Mutating a minibinder against a DUF2284 protein

A tyrosine on a target loop is the most distinctive residue of this site, with side chains from three binder helices gathered around it. The target is a DUF2284 domain-containing protein from the Terrabacteria group, and the binder was a 64-residue helical design.

Target sequence: MIDQFVQKALDFGFSHAGPMDPRTLEVRTEVRQMCASNLCHAYGRSWSCPPAVGSLAEHRLTIERYSIGLIVQYTAELDDPYDFETMQAADRRQSRLLAGFRRVLWPHFPDLLALGNGPCSICKTCTYPDTPCRFPKLLIESMEAFGLVVSDVCTANGLGYYYGPETITYTGCYLLK

Starting binder: RRRELIERLLGLGQQAAEQAAQNIVRRGDPEDIEILEELLEIAEEDSPFYQFLQRLLEEYRERR

Co-folded model of the target and the binder:
């Protein structure tokens, strides 16, 4: 059953995809500390990032409600290690694919939860903190904000994380049911 | 110039920053390795990124 959605993800435009067992997801405090260091520049600026999102304990409980998941990845080739324009374009591409593929999954998995490769990018400008989120059902929190070490998730589920020199790969996932 | 690259690397999300660091090490230019050493000074010591960078640079030095 999950294998058909792996193929559908590839057909939709992802470069790699594979089944994910939600029980392999380990929520780690040190990953949230990376978000707090503002490396992604979204801490305290988005409904999808700390401190606006739930506690790590709440995230662990959320993961426990699911038994089936899917990892999806988009890979681009870089001209050199400092090809920031391509890195940023690939980041946006993965984010759009992740958000869009929910339309294929949703008829089959109405309670799915998507975890992305960065802060939610649905709105051009987030309403945090002035007004409530405009699209709370569509909000996508990153895997890192959820406390996950993305490379460990990929390895535990038989996928790569780094696909070699002169490439960039962005990883996201779905908790399906 | 170097400061500008560091600022742009810090502007990347964690996934991109880790992979950019790997790409830099794989190319192996000494001036680029110095950029990674400066990133290590900025990173939180108990973070996965710090530990990732530290291992990456240790492996580079051992292969030299």
């Amino acid at each position: 059953m999950i294998d058909q959605f792996v193929q559908k993800a590839l057909d939709f435009g992802f470069s790699h995809a594979g089944p994910m067992d939600p029980r392999t997801l380990e929520v780690r405090t040190e990953v949230r500390q990376m978000c707090a260091s503002n490396l992604c520049h979204a801490y305290g600026r988005s409904w999808s990032c700390p401190p606006a999102v739930g506690s790590l304990a709440e995230h662990r409980l959320t993961i426990e409600r699911y038994s089936i998941g899917l990892i999806v990845q988009y890979t681009a080739e870089l001209d050199d290690p400092y090809d920031f324009e391509t890195m940023q374009a690939a980041d946006r591409r993965q984010s759009r694919l992740l958000a869009g593929f929910r339309r294929v999954l949703w008829p089959h998995f109405p309670d799915l939860l998507a975890l992305g490769n960065g802060p939610c990018s649905i709105c051009k400008t987030c309403t945090y903190p002035d007004t409530p989120c405009r699209f709370p059902k569509l909000l996508i929190e990153s895997m890192e904000a959820f406390g996950l070490v993305v490379s460990d998730v990929c390895t535990a589920n038989g996928l790569g994380y780094y696909y070699g020199p002169e490439t960039i790969t962005y990883t996201g996932c779905y908790l399906l049911k | 110039r170097r400061r500008e690259l560091i600022e742009r690397l810090l502007g990347l999300g964690q996934q991109a920053a880790e992979q950019a660091a790997q790409n830099i090490v794989r190319r192996g230019d000494p001036e680029d390795i110095e950029i990674l050493e400066e990133l290590l000074e900025i990173a939180e010591e108990d973070s996965p990124f710090y530990q990732f960078l530290q291992r990456l640079l240790e492996e580079y030095r051992e292969r030299r």

All structures and outcomes here were computed, with each change judged from a predicted complex and nothing measured.

That tyrosine, Tyr82, lay with target Phe84 and Met87 against the binder's first helix. The second helix ran along target residues 161 to 171, and the fourth began near target Val31 and Met34. Each trial modified the incumbent, the best design so far. Mutated residues are always the binder's, and their contact partners the target's.

Trial 1 was Gln22Met + Arg26Ala. Gln22 rested on Tyr162, while Arg26 only grazed Tyr162 and Pro165. Predicted affinity was higher, and this became the incumbent. Met22 reached both Tyr161 and Tyr162, and Ala26 settled against Pro165. Nonpolar side chains plausibly suited these rings, though neither mutation was tested alone.

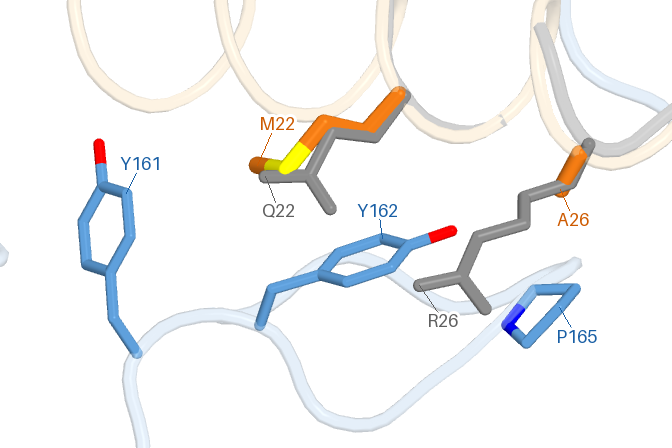
Gln22Met and Arg26Ala near Tyr161, Tyr162 and Pro165, with old side chains gray, new ones orange and target residues blue. Dashes in these pictures mark polar contacts in a single prediction; some don't hold up in repeat predictions, and the text doesn't count them.

Trial 2 combined Gln19Asn + Arg27Pro + Phe49Leu. Gln19 hydrogen-bonded to the backbones of Tyr161 and Thr169, Arg27 lay against Pro81, and Phe49 touched Met34 and Leu39. The variant scored below the incumbent. Asn19 kept the Thr169 bond but fell short of Tyr161, Leu49 lost Leu39, and Pro27 left the target, perhaps also disturbing its helix.

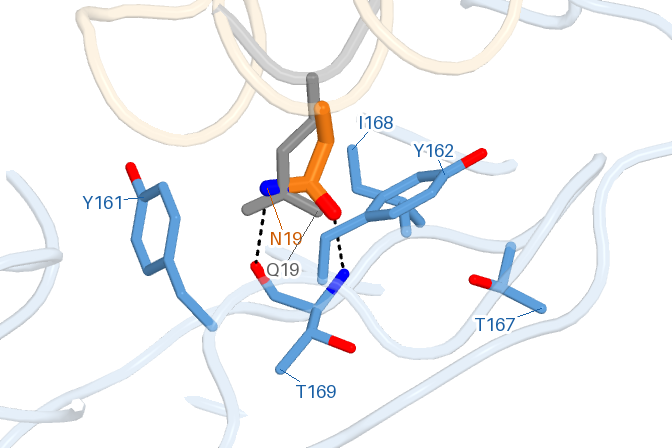
Gln19Asn beside target Tyr161, Tyr162, Ile168 and Thr169.

Trial 3 tried Gln19Asn + Arg27Lys + Ile35Val, where Ile35 had brushed Tyr82. The modelled interaction got weaker. Lys27 retained Pro81, but Asn19 again reached less far, and both Val35 and binder Ile24 were off Tyr82. Thinner coverage of that ring may have contributed.

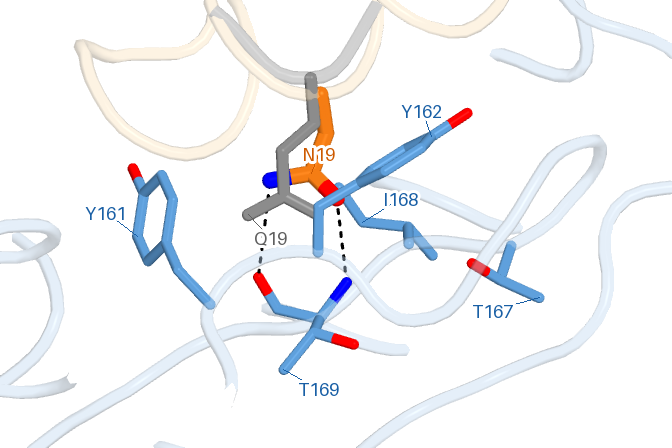
Gln19Asn with target Tyr161, Tyr162 and Thr167 to Thr169.

Trial 4 made Leu10His + Ala16Ile + Arg27Met. Leu10 skimmed Leu39 and His41, Ala16 sat against Tyr170, and Arg27 against Pro81. The set was expected to hurt. Ile16 added Ile168, while His10 met Leu39 and Met27 kept Pro81. However, binder Glu18 lost its hydrogen bond to Tyr161, so bulk at 16 may have shifted the helix.

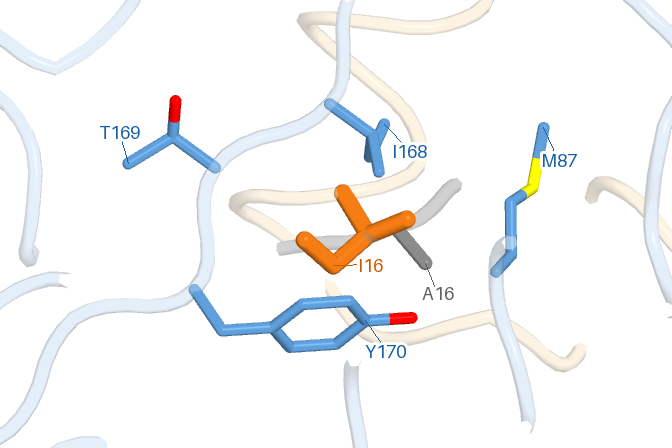
Ala16Ile among target Met87, Ile168, Thr169 and Tyr170.

Trial 5 was Leu5Ile + Ala20Thr + Phe49Leu. Leu5 touched Tyr82 and Phe84, Ala20 was marginally near Pro81 and Met87, and Phe49 spanned Met34 and Leu39. Predicted affinity was about the same, so the incumbent stayed. Ile5 lost Phe84, Leu49 lost Leu39 and Thr20 added little, suggesting those lost contacts were dispensable.

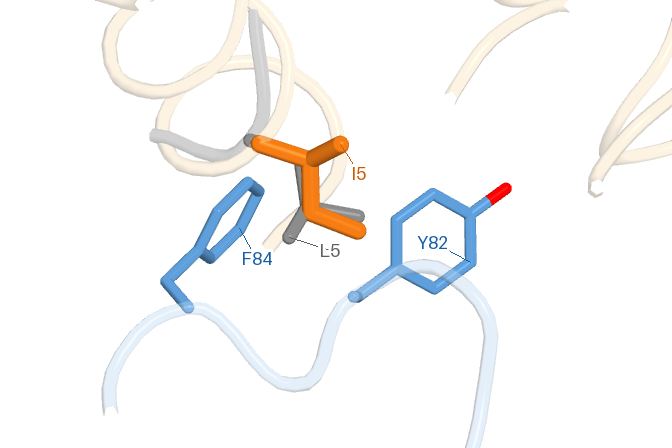
Leu5Ile next to target Tyr82 and Phe84.

Trial 6 paired Ile35Met + Pro48Ala, replacing a light touch on Tyr82 and a proline against Glu30 and Val31. It scored level with the incumbent and was not kept. Met35 engaged Tyr82 more fully, and Ala48, having the amide hydrogen that proline lacks, made a backbone hydrogen bond with Glu30. Extra contacts did not guarantee a gain.

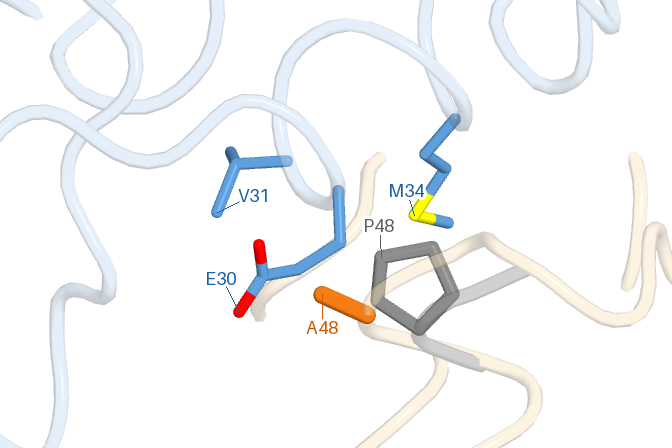
Pro48Ala near target Glu30, Val31 and Met34.

Trial 7 changed two glutamines, Gln14His + Gln19Thr. Gln14 lay against Met34 and Glu144, and Gln19 bridged Tyr161 and Thr169. Predicted affinity was lower. His14 lost Glu144, and Thr19 made neither backbone hydrogen bond, probably because threonine was too short.

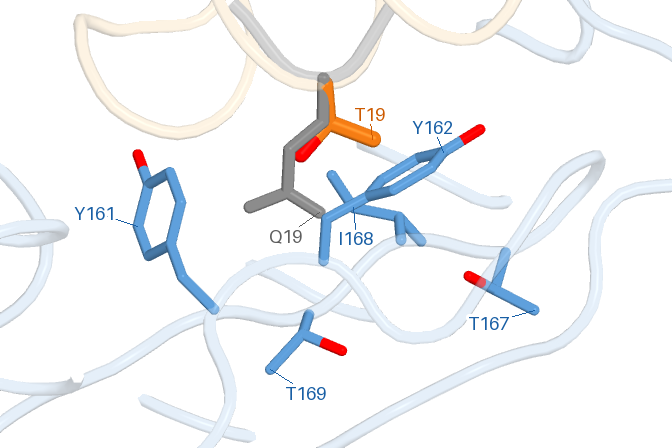
Gln19Thr facing target Tyr161, Tyr162, Ile168 and Thr169.

Trial 8 introduced Leu5Arg + Leu9Val + Pro48Leu. Both leucines touched Phe84, Leu5 also touched Tyr82, and Pro48 met Glu30 and Val31. The modelled interaction got stronger, giving a new incumbent. Arg5 formed a salt bridge with Asp80, Val9 contacted Tyr82, Phe84 and Met87, and Leu48 kept the proline's partners. Charge pairing and a better hydrophobic fit were both plausible causes.

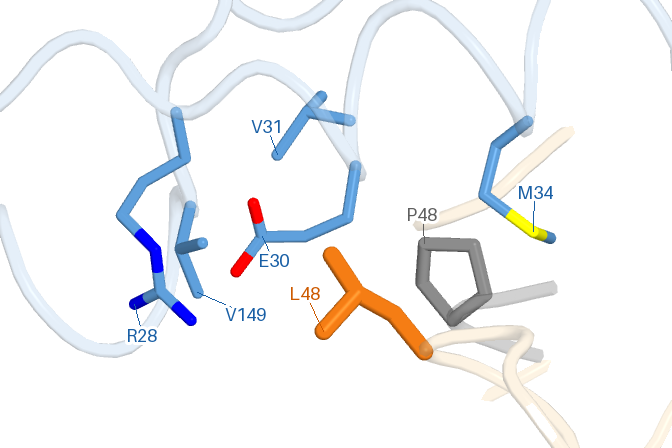
Pro48Leu with target Glu30, Val31, Met34 and Val149.

Trial 9 was Ala16Gly + Asp32Gly. Ala16 rested on Tyr170, and Asp32 hydrogen-bonded to Tyr82. The pair scored above the incumbent and replaced it. Neither glycine made much contact, and the Asp80 salt bridge disappeared, but binder Gln15 gained Asn117 and Tyr170. Removing the methyl at 16 may have let the helix seat better, consistent with trial 4, although Gly32 could have been responsible.

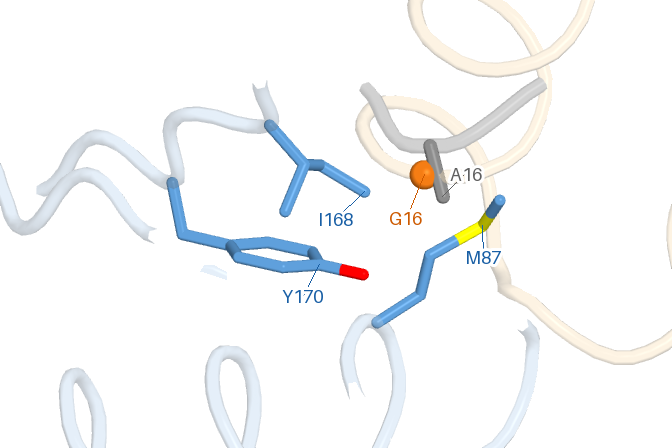
Ala16Gly beside target Met87, Ile168 and Tyr170.

Trial 10 tested Gln19Asn + Ala43Leu. Gln19 still bridged Tyr161 and Thr169, whereas loop residue Ala43 had no stable partner. These mutations were expected to hurt. Leu43 found no partner either, Asn19 gave up Tyr161 and Tyr162, and binder Ala20 and Asn23 lost Met87 and Pro81 respectively, suggesting a looser second helix.

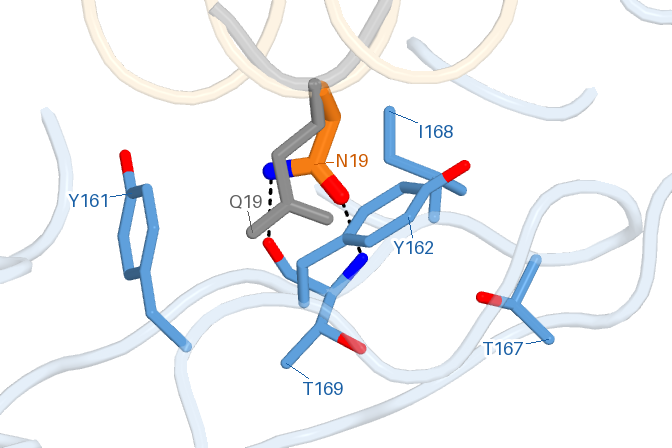
Gln19Asn opposite target Tyr161, Tyr162, Ile168 and Thr169.

Trial 11 brought Leu10Glu + Ala26Ile + Arg27Lys. Leu10 touched Leu39 and bonded through its backbone to His41, Ala26 met Pro165, and Arg27 now had a salt bridge with Glu166. Predicted affinity fell. Ile26 added Tyr162, but Glu10 lost the His41 bond and Lys27 the salt bridge. Lysine's shorter reach, or a charge against hydrophobic Leu39, could explain it.

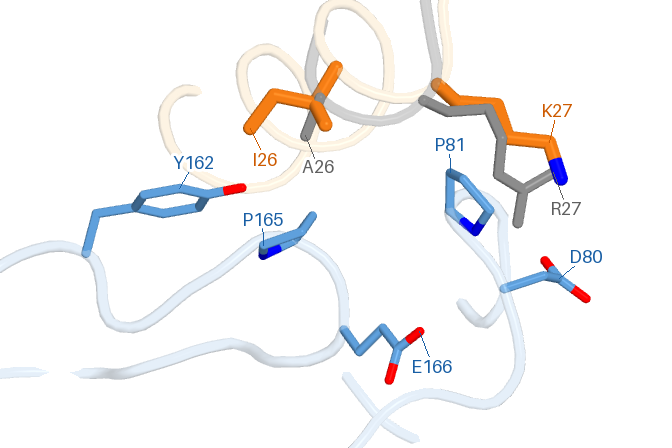
Arg27Lys and Ala26Ile near target Pro81, Tyr162, Pro165 and Glu166.

Trial 12 was Gln19Asn + Glu59Asp, changing the bridging glutamine and a residue clear of the target. The modelled interaction was essentially unchanged, and the incumbent stood. Asp59 stayed clear, while Asn19 held Ile168 and the Thr169 backbone. Asparagine itself therefore seemed to cost little here, making it a doubtful sole cause of earlier losses.

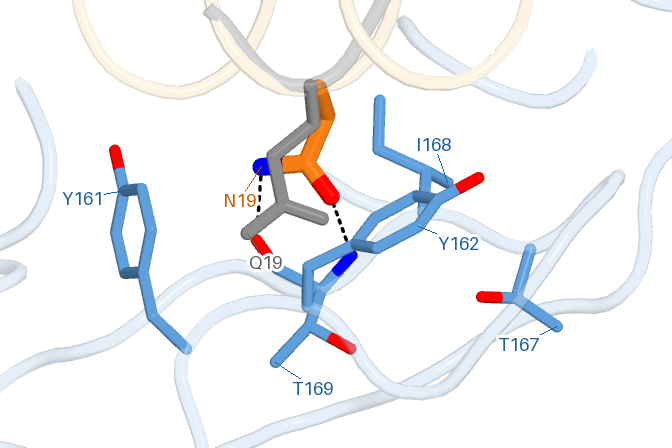
Gln19Asn alongside target Tyr161, Tyr162, Ile168 and Thr169.

Trial 13 combined Arg5Tyr + Gly11Phe + Gln14Val. Arg5 lay on Tyr82, Gly11 grazed His41, and Gln14 touched Met34 and Glu144. The design scored far below the incumbent. Tyr5 left the target, Val14 kept its neighbours, and Phe11 pressed against Leu39 and His41. A ring replacing glycine may have displaced the binder, and valine had no polar group to offer Glu144.

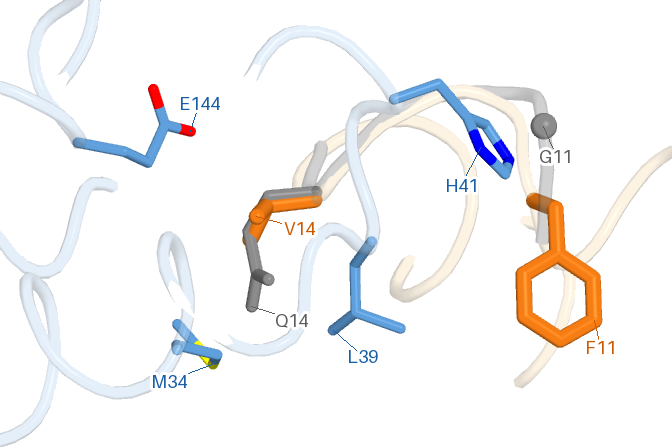
Gln14Val and Gly11Phe with target Met34, Leu39, His41 and Glu144.

Trial 14 made Arg5Phe + Leu12Tyr + Ala20Lys. Arg5 contacted Tyr82, Leu12 nestled against Phe84 and Met87, and Ala20 met Met87. Predicted affinity was much lower. Phe5 gained Phe84 and Lys20 kept Met87, but Tyr12 lost both, only skimming Gln88 and Tyr170. Binder Asn23 also lost its Glu166 backbone bond. The hydrophobic patch probably had no room for tyrosine or a charged lysine.

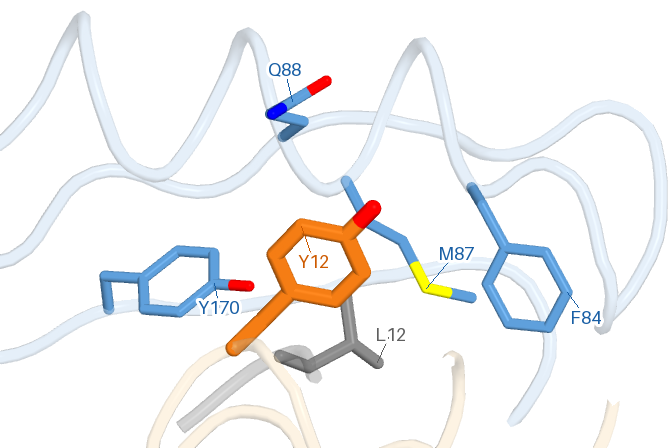
Leu12Tyr among target Phe84, Met87, Gln88 and Tyr170.

Trial 15 tried Leu12Ile + Gln19Asn + Gln51Leu. Leu12 and Gln19 held the contacts already described, and Gln51 had none that lasted. The modelled interaction weakened. Ile12 kept Phe84 and Met87 and added Gln88 and a backbone bond to Tyr170, Asn19 behaved as before, and Leu51 stayed unengaged. Yet binder Asn23 and Arg27 both lost their bonds to Glu166, perhaps because the branched isoleucine shifted the fit.

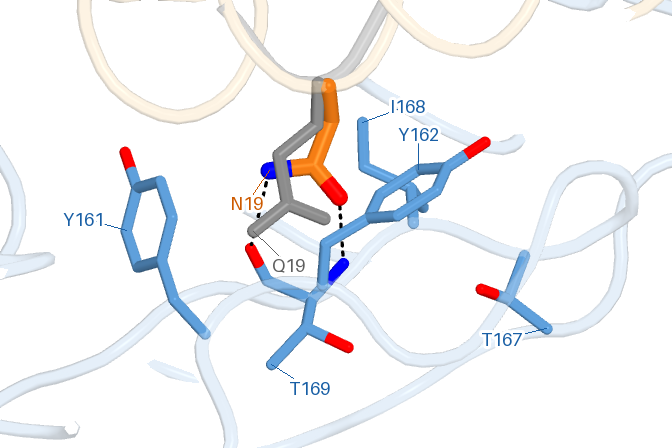
Gln19Asn near target Tyr161, Tyr162, Ile168 and Thr169.

Trial 16 was Gln19Asn + Ala43Leu + Ser47Glu. Gln19 bridged Tyr161 and Thr169, Ala43 was unengaged, and Ser47 touched Met34. Predicted affinity was higher, and all three were carried forward. Asn19 again held Ile168 and Thr169, Leu43 brushed Leu39, and Glu47 formed a salt bridge with Arg32. Binder Leu48 gained a backbone bond with Arg32, and binder Gln14 one with the Met34 backbone. Only Ser47Glu separated this design from trial 10, so it earned the credit, probably by anchoring the loop to the arginine.

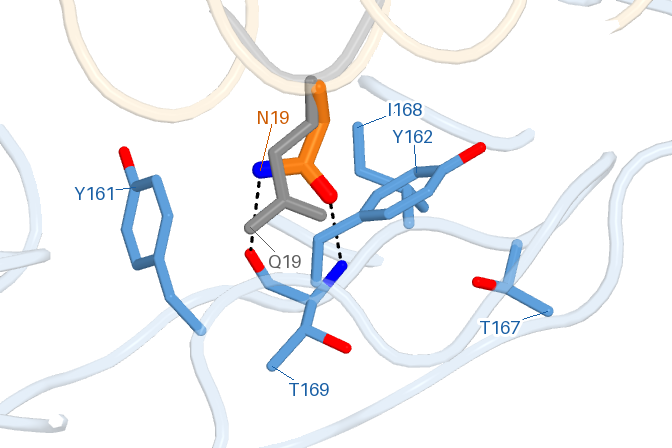
Gln19Asn shown with target Tyr161, Tyr162, Ile168 and Thr169.

Trial 17 introduced Asn19Trp + Ile24Tyr + Asp46Trp. Asn19 bonded to Thr169, Ile24 leaned on Tyr82, and Asp46 held Arg32 by a salt bridge and a backbone bond. The variant scored far below the incumbent. Its placement was too uncertain to read contacts from, though large rings replacing two polar anchors seemed a likely cause.

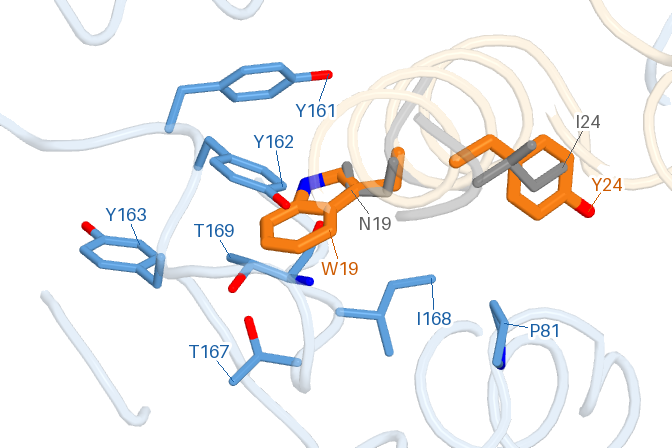
Asn19Trp and Ile24Tyr near target Pro81, Tyr161, Tyr162, Ile168 and Thr169.

The best design came from trial 16. It scored far above the start, with a confidently predicted interface, and carried Leu5Arg + Leu9Val + Ala16Gly + Gln19Asn + Gln22Met + Arg26Ala + Asp32Gly + Ala43Leu + Ser47Glu + Pro48Leu.

Final binder: RRRERIERVLGLGQQGAENAAMNIVARGDPEGIEILEELLEILEEDELFYQFLQRLLEEYRERR

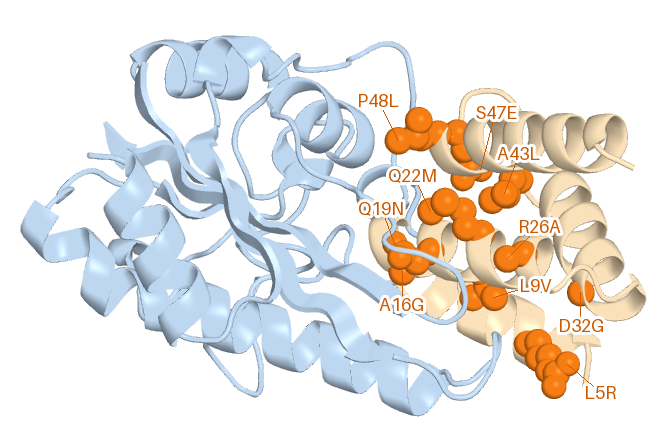
The final complex, with the target pale blue, the binder pale orange and side chains differing from the start as orange spheres.

For this target, the predictions favored modest aliphatic side chains around its Tyr82, Phe84 and Met87, supplied by binder Val9, Leu12, Ala20 and Ile24. Along the second helix they favored polar anchors: Gln15 for Glu144 and Thr171, glutamine or asparagine at 19 for the Thr169 backbone, Asn23 for Tyr162 and the nearby backbone, and Arg27 for Glu166. Binder Met22 covered Tyr161 and Tyr162, and position 16 seemed best kept tiny. The clearest single lesson was to offer target Arg32 an acid at binder position 47, where Glu47 joined Glu44 and Asp46, with hydrophobic Leu48 and Phe49 against target Val31 and Met34.

The predictions disfavored designs that replaced Arg27, shortened 19 to threonine, or put large aromatics at 11, 12, 19, 24 or 46. Those mutations all came in combinations, so each is a warning rather than an individual verdict.